# Side-chain replacements at a nanobody interface with a yeast transferase

A lysine projects from a helix of the target into a ring of polar side chains supplied by the starting nanobody. The target is a 4'-phosphopantetheinyl transferase domain-containing protein from Debaryomycetaceae, and the binder is a VHH of 121 residues. All structures and binding changes described here come from computation, not laboratory measurement.

Target sequence: MNKYGLVLGIGADILQSTRIARLLTKSPSFVSKFSKRILHPTYEYPKLEKLAQSQQVQYLSGAWCAKEAVFKTLDLPDQKQFEFKSWYRYYDSNGKPYIKNDMYKHSDEEFHLSISHDDSIVMATVLRQKIINV

Starting nanobody: QVQLQESGGGLVQPGGSLRLSCAASGFTFSSYDMSWVRQAPGEGREWVSTILSRWGSTYYADSVEGRFTIARDNVKNTLYLLMDSLKSDDTAVYYCARDATDSPTETYDYWGQGTQVTVSS

Folding the sequences together gives this model.
């Protein structure tokens, strides 16, 4: 069976991780609220709590950047309903990253993710594809 | 030169309302996250509220959530704090602060002079 991917959109975002680092220097109340707005409550937020503070910066930066990139791939109705915390990163058996939202209505679509960083710059690219079996 | 100038403070009775303004100049206001921070007599500085430049997302300290509203006007380069249901515990000097962008360790890089809010019965 051959799987065939029709590209529906591409999105990219770039972020200075130092911006996230500065946000984390605010009060614990701010950090909690910010993190809960950005991170999926089941698959992401519990992992954040286990990280050292420097690792938390990287984790949040990647999550924000990836989800901004997802937003740019979406059609207007889905953009209007967009919530960062509804999306989460996951990996297939080969370690390839994806991003998904369990409430997303198009089960025949996949969102491929790539995150790169150099020094304090984080970049995420998302490719939205409709999967067709031929 | 970066300048931040607060106004709108004053004396108010418990349950009253005030609107603080912060006029910003010398930088691209729309590109910066902006915050309100307060300092009560004899206390350290306490974060009150932040509005991000991305998405206009707003965040509030637990002590003020539901009562205060942060807003920005990127045309007038002005930050606002709308304070409702004021309590005596809200008595403080309120500072407008610009969130830093060039350092991972500095939270704020520019501050206004502060405006006094006094809530007394």
């Amino acid at each position: 069976m051959n799987k065939y991917g029709l590209v529906l959109g591409i999105g990219a975002d770039i972020l200075q991780s130092t911006r996230i680092a500065r946000l984390l220097t605010k009060s614990p109340s701010f950090v909690s609220k910010f993190s809960k707005r950005i991170l999926h409550p089941t698959y992401e937020y519990p992992k954040l709590e286990k990280l050292a503070q420097s690792q938390q910066v990287q984790y949040l930066s990647g999550a924000w950047c990836a989800k901004e990139a997802v937003f740019k791939t979406l059609d207007l109705p889905d953009q209007k309903q967009f919530e960062f915390k509804s999306w989460y990163r996951y990996y297939d058996s080969n370690g390839k990253p994806y991003i998904k939202n369990d409430m997303y209505k198009h089960s025949d679509e996949e969102f491929h993710l790539s995150i790169s960083h150099d020094d304090s710059i984080v970049m995420a690219t998302v490719l939205r594809q409709k999967i067709i079996n031929v | 030169q970066v300048q931040l100038q607060e106004s709108g403070g004053g004396l108010v009775q418990p349950g009253g309302s005030l609107r603080l303004s912060c006029a910003a100049s010398g930088f691209t206001f729309s590109s910066y996250d902006m915050s309100w921070v307060r300092q009560a007599p004899g206390e350290g500085r306490e974060w009150v509220s932040t509005i991000l430049s991305r998405w206009g997302s707003t965040y509030y300290a637990d002590s003020v959530e539901g009562r205060f509203t942060i807003a920005r006007d990127n045309v007038k380069n002005t930050l606002y704090l709308l304070m409702d249901s004021l309590k005596s515990d809200d008595t403080a000097v309120y500072y407008c602060a610009r969130d830093a962008t060039d350092s991972p360790t500095e939270t704020y890089d520019y501050w206004g002079q502060g405006t006094q809010v006094t809530v007394s019965s």

Numbering runs sequentially along each chain, without an antibody scheme, and the target's lysine is Lys26. Each candidate is built from and compared with the incumbent, the best design so far.

## A100R, T101L and S103R

Scoring A100R, T101L and S103R suggests far poorer binding, so the starting design stays. The original CDR3 residues hydrogen-bond through their backbones to the target's Arg22, whereas the candidate cannot be placed reliably. Added arginines may be repelled by this basic helix, though no replacement is tested alone.

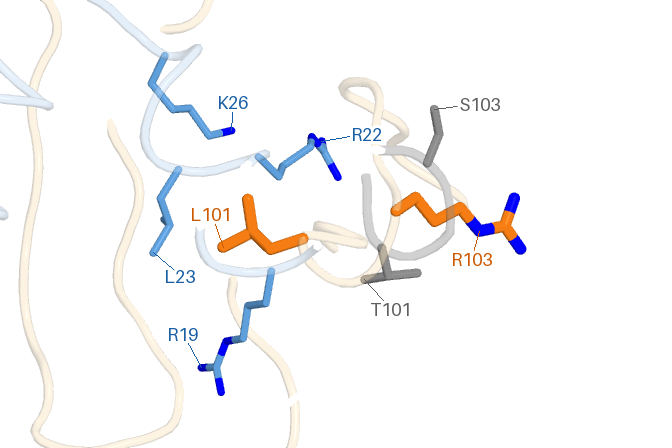
T101L and S103R near target Arg19, Arg22 and Lys26, with old side chains gray, new ones orange and target residues blue. Throughout, dashed lines are the polar contacts of just the one model drawn; only those that persist from model to model count as bonds in the text.

## S35L, T58S and T101V

Binding under S35L, T58S and T101V is predicted to be severely impaired, and the candidate is dropped. In the incumbent, Ser35 hydrogen-bonds to target Lys26, Thr58 grazes target Arg37, and the Thr101 backbone bonds to target Arg22. No dependable complex emerges. Leucine cannot reproduce the serine's hydrogen bond, which is one possible contributor.

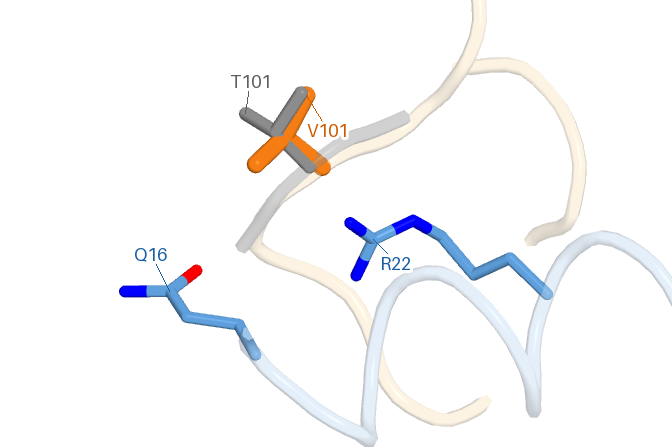
T101V, overlaid on the incumbent's pose, near target Gln16 and Arg22.

## S53Y, W55H and T107G

Should the binder carry S53Y, W55H and T107G, its affinity is expected to hold roughly steady. Tyr53 rests against target Arg19 where serine made a hydrogen bond. His55 keeps the tryptophan's bond to target Glu68 and its packing with Phe71 and Phe84, but loses Phe82. Gly107 gives up the bond to target Thr25. These losses appear tolerable in combination, but the incumbent stays.

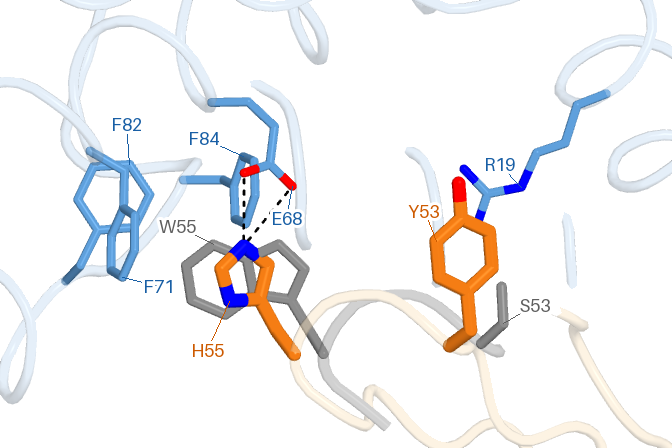
W55H and S53Y with target Arg19, Glu68, Phe71, Phe82 and Phe84.

## R54M, W55S and T101S

Scoring R54M, W55S and T101S points to poorer predicted binding, and none is kept. Met54 still meets target Trp64 but lacks the arginine's salt bridges to target Asp13 and Glu68. Ser55 finds no stable partner, and Ser101 only brushes target Arg22. Removing both charge pairing and aromatic bulk from CDR2 plausibly loosens its hold.

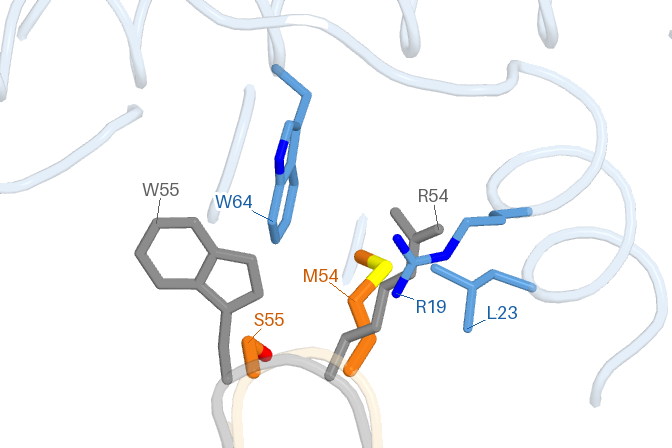
R54M and W55S, with the old binder overlaid on the new pose, near target Arg19, Leu23 and Trp64.

## W55S, S57L and A100P

Modelled binding under W55S, S57L and A100P is impaired, leaving the incumbent in place. Ser55 bonds to target Glu68 and touches Phe84, but no longer reaches Phe71 or Phe82. Leu57 adds packing with target Arg37 and Phe84, as Pro100 does with target Arg22. These additions may not offset the lost aromatic contact and the hydrogen bonds that binder Thr50 and Tyr108 cease to make with target Lys26.

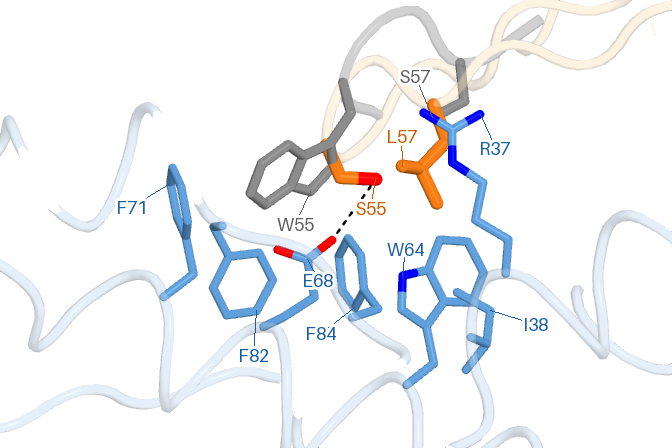
W55S and S57L among target Arg37, Glu68, Phe71, Phe82 and Phe84.

## T107L

Should the binder carry T107L, its predicted affinity falls sharply, so threonine stays. Its hydroxyl group bonds to target Thr25, and with leucine the complex has no trustworthy arrangement. Because the candidate with glycine here tolerates losing that bond, the likelier problem is hydrophobic bulk beside a polar, charged stretch of helix.

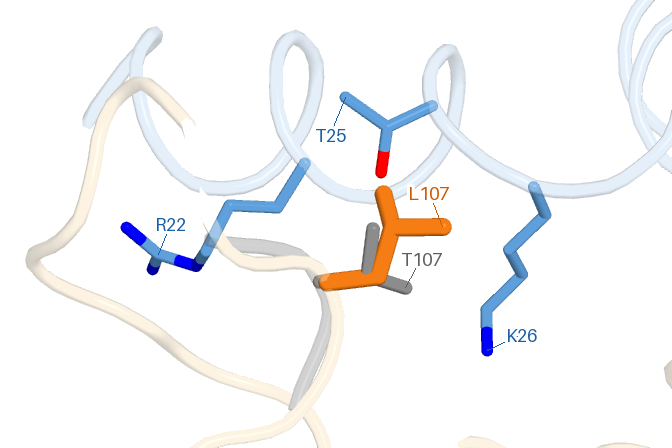
T107L, overlaid on the incumbent's pose, beside target Arg22, Thr25 and Lys26.

## D33P, Y59F and E106D

Scoring D33P, Y59F and E106D suggests weaker binding in the model, and the set is discarded. Pro33 forfeits the aspartate's salt bridge to target Arg19, and binder Thr50 loses its hold on target Lys26. Phe59 preserves the tyrosine's packing, while binder position 106 remains peripheral. The missing salt bridge is a plausible cause, although it is not isolated here.

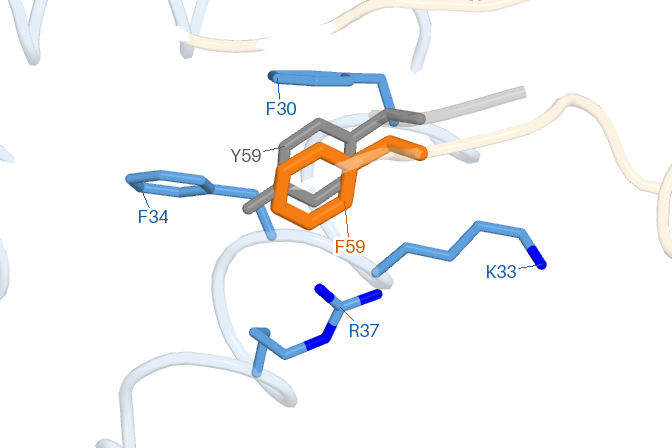
Y59F against target Phe30, Lys33, Phe34 and Arg37.

## D99W, E106A and T107L

Binding under D99W, E106A and T107L is computed to be greatly impaired, and the incumbent stands. No reliable pose is found. Tryptophan removes the charge with which binder Asp99 pairs with target Lys26, but T107L is already damaging alone, so the cost of losing that salt bridge remains unknown.

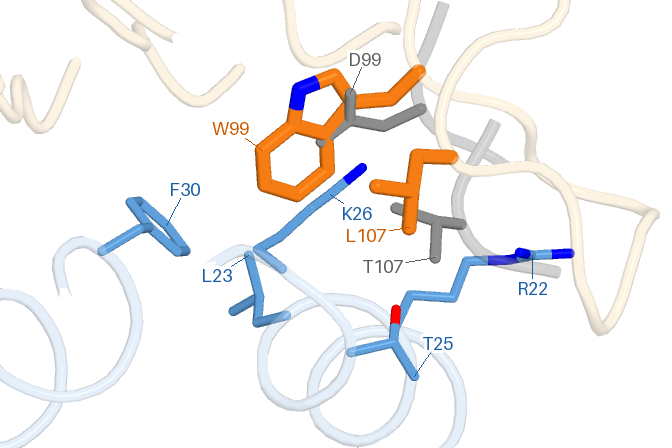
D99W and T107L near target Arg22, Thr25, Lys26 and Phe30.

## R54Y, Y59R and P104G

Should the binder carry R54Y, Y59R and P104G, its affinity is expected to drop steeply, and none is adopted. In the incumbent, Arg54 pairs with target Asp13 and Glu68, Tyr59 lies across target Phe30, Lys33, Phe34 and Arg37, and Pro104 touches target Thr18. The candidate's placement is uncertain, but an arginine at 59 may be poorly suited to such basic neighbours.

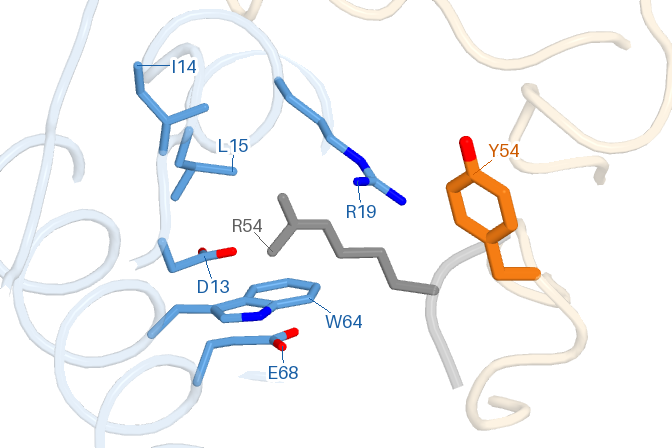
R54Y, overlaid on the incumbent's pose, near target Asp13, Arg19, Trp64 and Glu68.

## T107E

Scoring T107E suggests better predicted binding, and this candidate becomes the incumbent. Glu107 retains the hydrogen bond to target Thr25. Elsewhere, binder Leu52 gains packing with target Leu23 and Phe34, while binder Ser35 and Thr50 lose their bonds to target Lys26. A negative charge may complement the basic helix, although the glutamate forms no salt bridge.

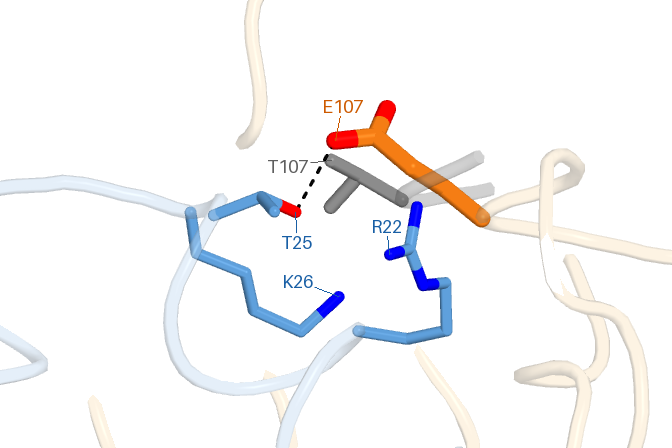
T107E beside target Arg22, Thr25 and Lys26.

## W55Y, Y59F and T101I

Predicted binding under W55Y, Y59F and T101I is strongly impaired, so the set is rejected. Tyr55 keeps the aromatic packing but loses the hydrogen bond to target Glu68, and Phe59 packs as before. Binder Thr101, which in this incumbent makes backbone bonds to target Thr18 and Arg19, gives way to an isoleucine whose backbone bonds to target Arg22. Either change in hydrogen bonding could contribute.

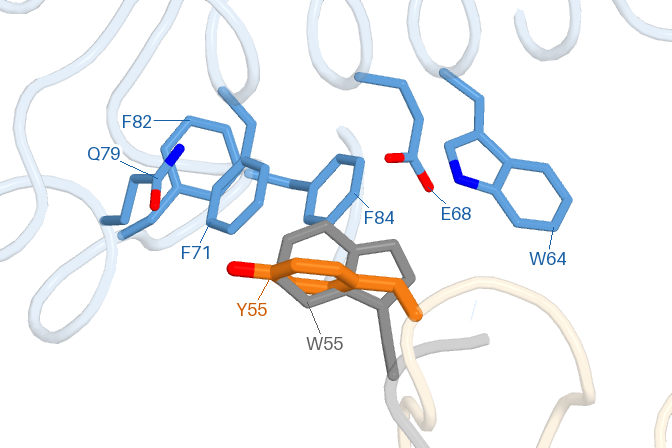
W55Y among target Trp64, Glu68, Phe71, Phe82 and Phe84.

## S53G

Should the binder carry S53G, its affinity is predicted to rise, and the replacement joins Glu107 in the incumbent. Serine hydrogen-bonds to target Arg19, whereas glycine scarcely reaches it. The contacts do not explain the gain, though glycine might let CDR2 adopt a less strained turn.

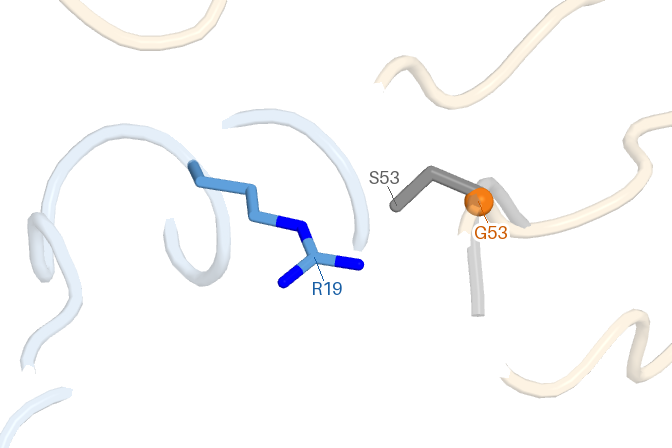
S53G next to target Arg19.

## L52F, A100E and E107Y

Scoring L52F, A100E and E107Y predicts much poorer binding, with no credible pose, and the incumbent is retained. Its Leu52 fits against target Leu23, Phe34 and Trp64, where phenylalanine may be too large, and its Ala100 only skims target Arg19 and Arg22. Tyrosine at 107 brings a bulky ring toward target Thr25, recalling T107L, but these effects cannot be separated.

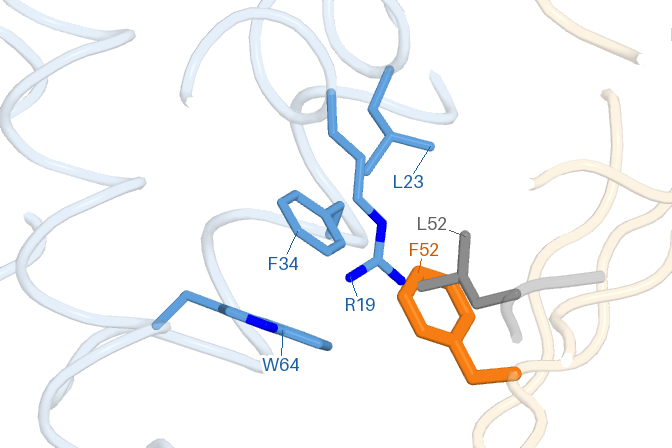
L52F among target Arg19, Leu23, Phe34 and Trp64.

## D33G

Binding under D33G is predicted to be heavily impaired, so aspartate stays. The replacement removes the CDR1 carboxylate that pairs with target Arg19, and the nanobody no longer docks convincingly. Together with the decline of the Pro33 candidate, this suggests that the salt bridge anchors the interface.

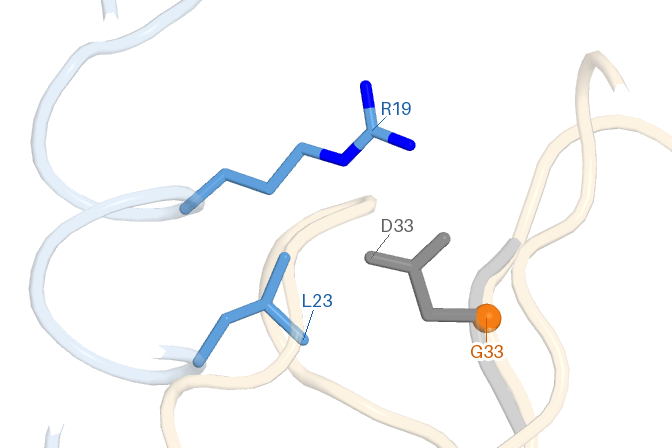
D33G, overlaid on the incumbent's pose, near target Arg19 and Leu23.

## W55R, S57W and E107S

Should the binder carry W55R, S57W and E107S, its computed affinity rises, and all three enter the incumbent. Arg55 forms a salt bridge with target Glu68 and retains packing with Phe84. Where Ser57 hardly met the target, Trp57 lies against target Arg37, Ile38, Trp64 and Phe84. Ser107 hydrogen-bonds to target Arg22 instead of Thr25. The new contacts apparently outweigh those surrendered, including the ones binder Thr58 and Tyr59 made with target Arg37.

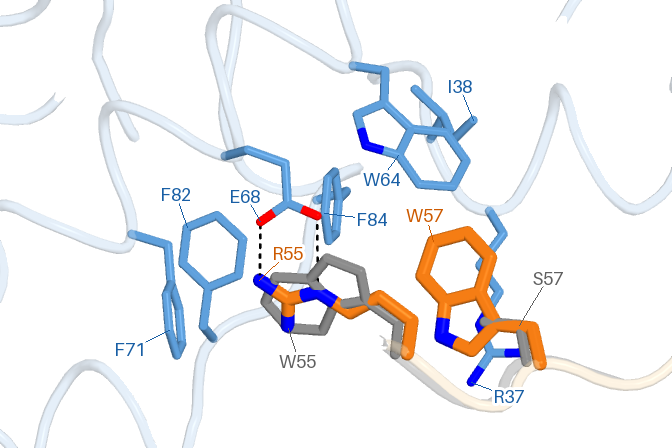
W55R and S57W with target Arg37, Ile38, Trp64, Glu68 and Phe84.

## R55W

Scoring R55W suggests essentially unchanged binding in the model, so arginine remains. The restored tryptophan exchanges the salt bridge with target Glu68 for a hydrogen bond and broader packing, reaching target Trp64, Phe71 and Phe82. Binder Arg54 meanwhile pairs with that glutamate. Since either residue serves at 55, the preceding gain probably comes from S57W, E107S or both.

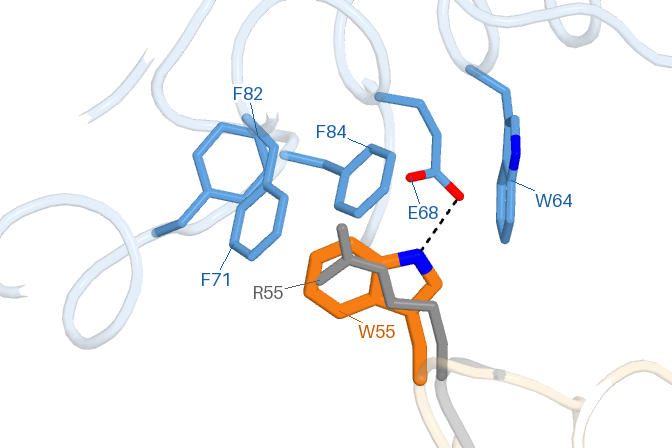
R55W among target Trp64, Glu68, Phe71, Phe82 and Phe84.

## The design with S53G, W55R, S57W and T107S

The best design overall differs from the start by S53G, W55R, S57W and T107S. It is predicted to bind far better, and its interface is modelled with confidence.

Final sequence: QVQLQESGGGLVQPGGSLRLSCAASGFTFSSYDMSWVRQAPGEGREWVSTILGRRGWTYYADSVEGRFTIARDNVKNTLYLLMDSLKSDDTAVYYCARDATDSPTESYDYWGQGTQVTVSS

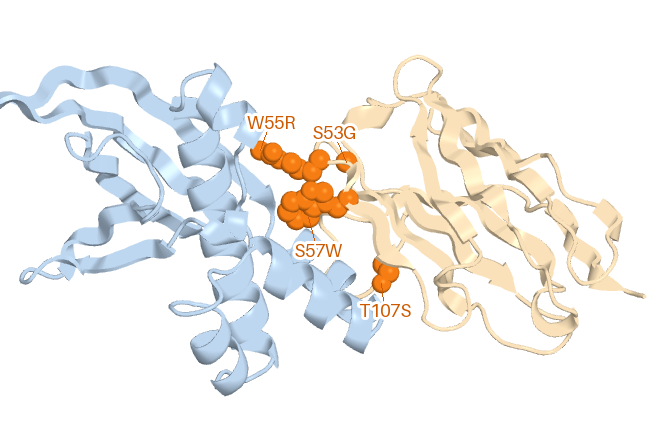
The whole final complex, with the target pale blue, the binder pale orange and side chains that differ from the start as orange spheres.

The predictions favor a binder that meets the target's basic helical surface with acidic side chains. Binder Asp33, Asp99 and Glu65 pair with target Arg19, Lys26 and Lys33 respectively, and the evidence is most direct for Asp33. CDR3 adds backbone hydrogen bonds from Thr101 to target Thr18 and Arg19, and from Pro104 and Thr105 to target Arg22. Binder position 107 does well with a polar residue such as serine or glutamate.

Against the target's aromatic surface, the favored CDR2 has leucine at 52, glycine at 53, tryptophan at 57 and tyrosine at 59, with a large hydrogen-bond donor at 55, either arginine or tryptophan, engaging target Glu68. The predictions argue most clearly against removing the binder's Asp33 or placing hydrophobic bulk at 107. On the weaker evidence of combined replacements, they also discourage shrinking position 55 to serine, replacing Thr101 and adding arginines to CDR3.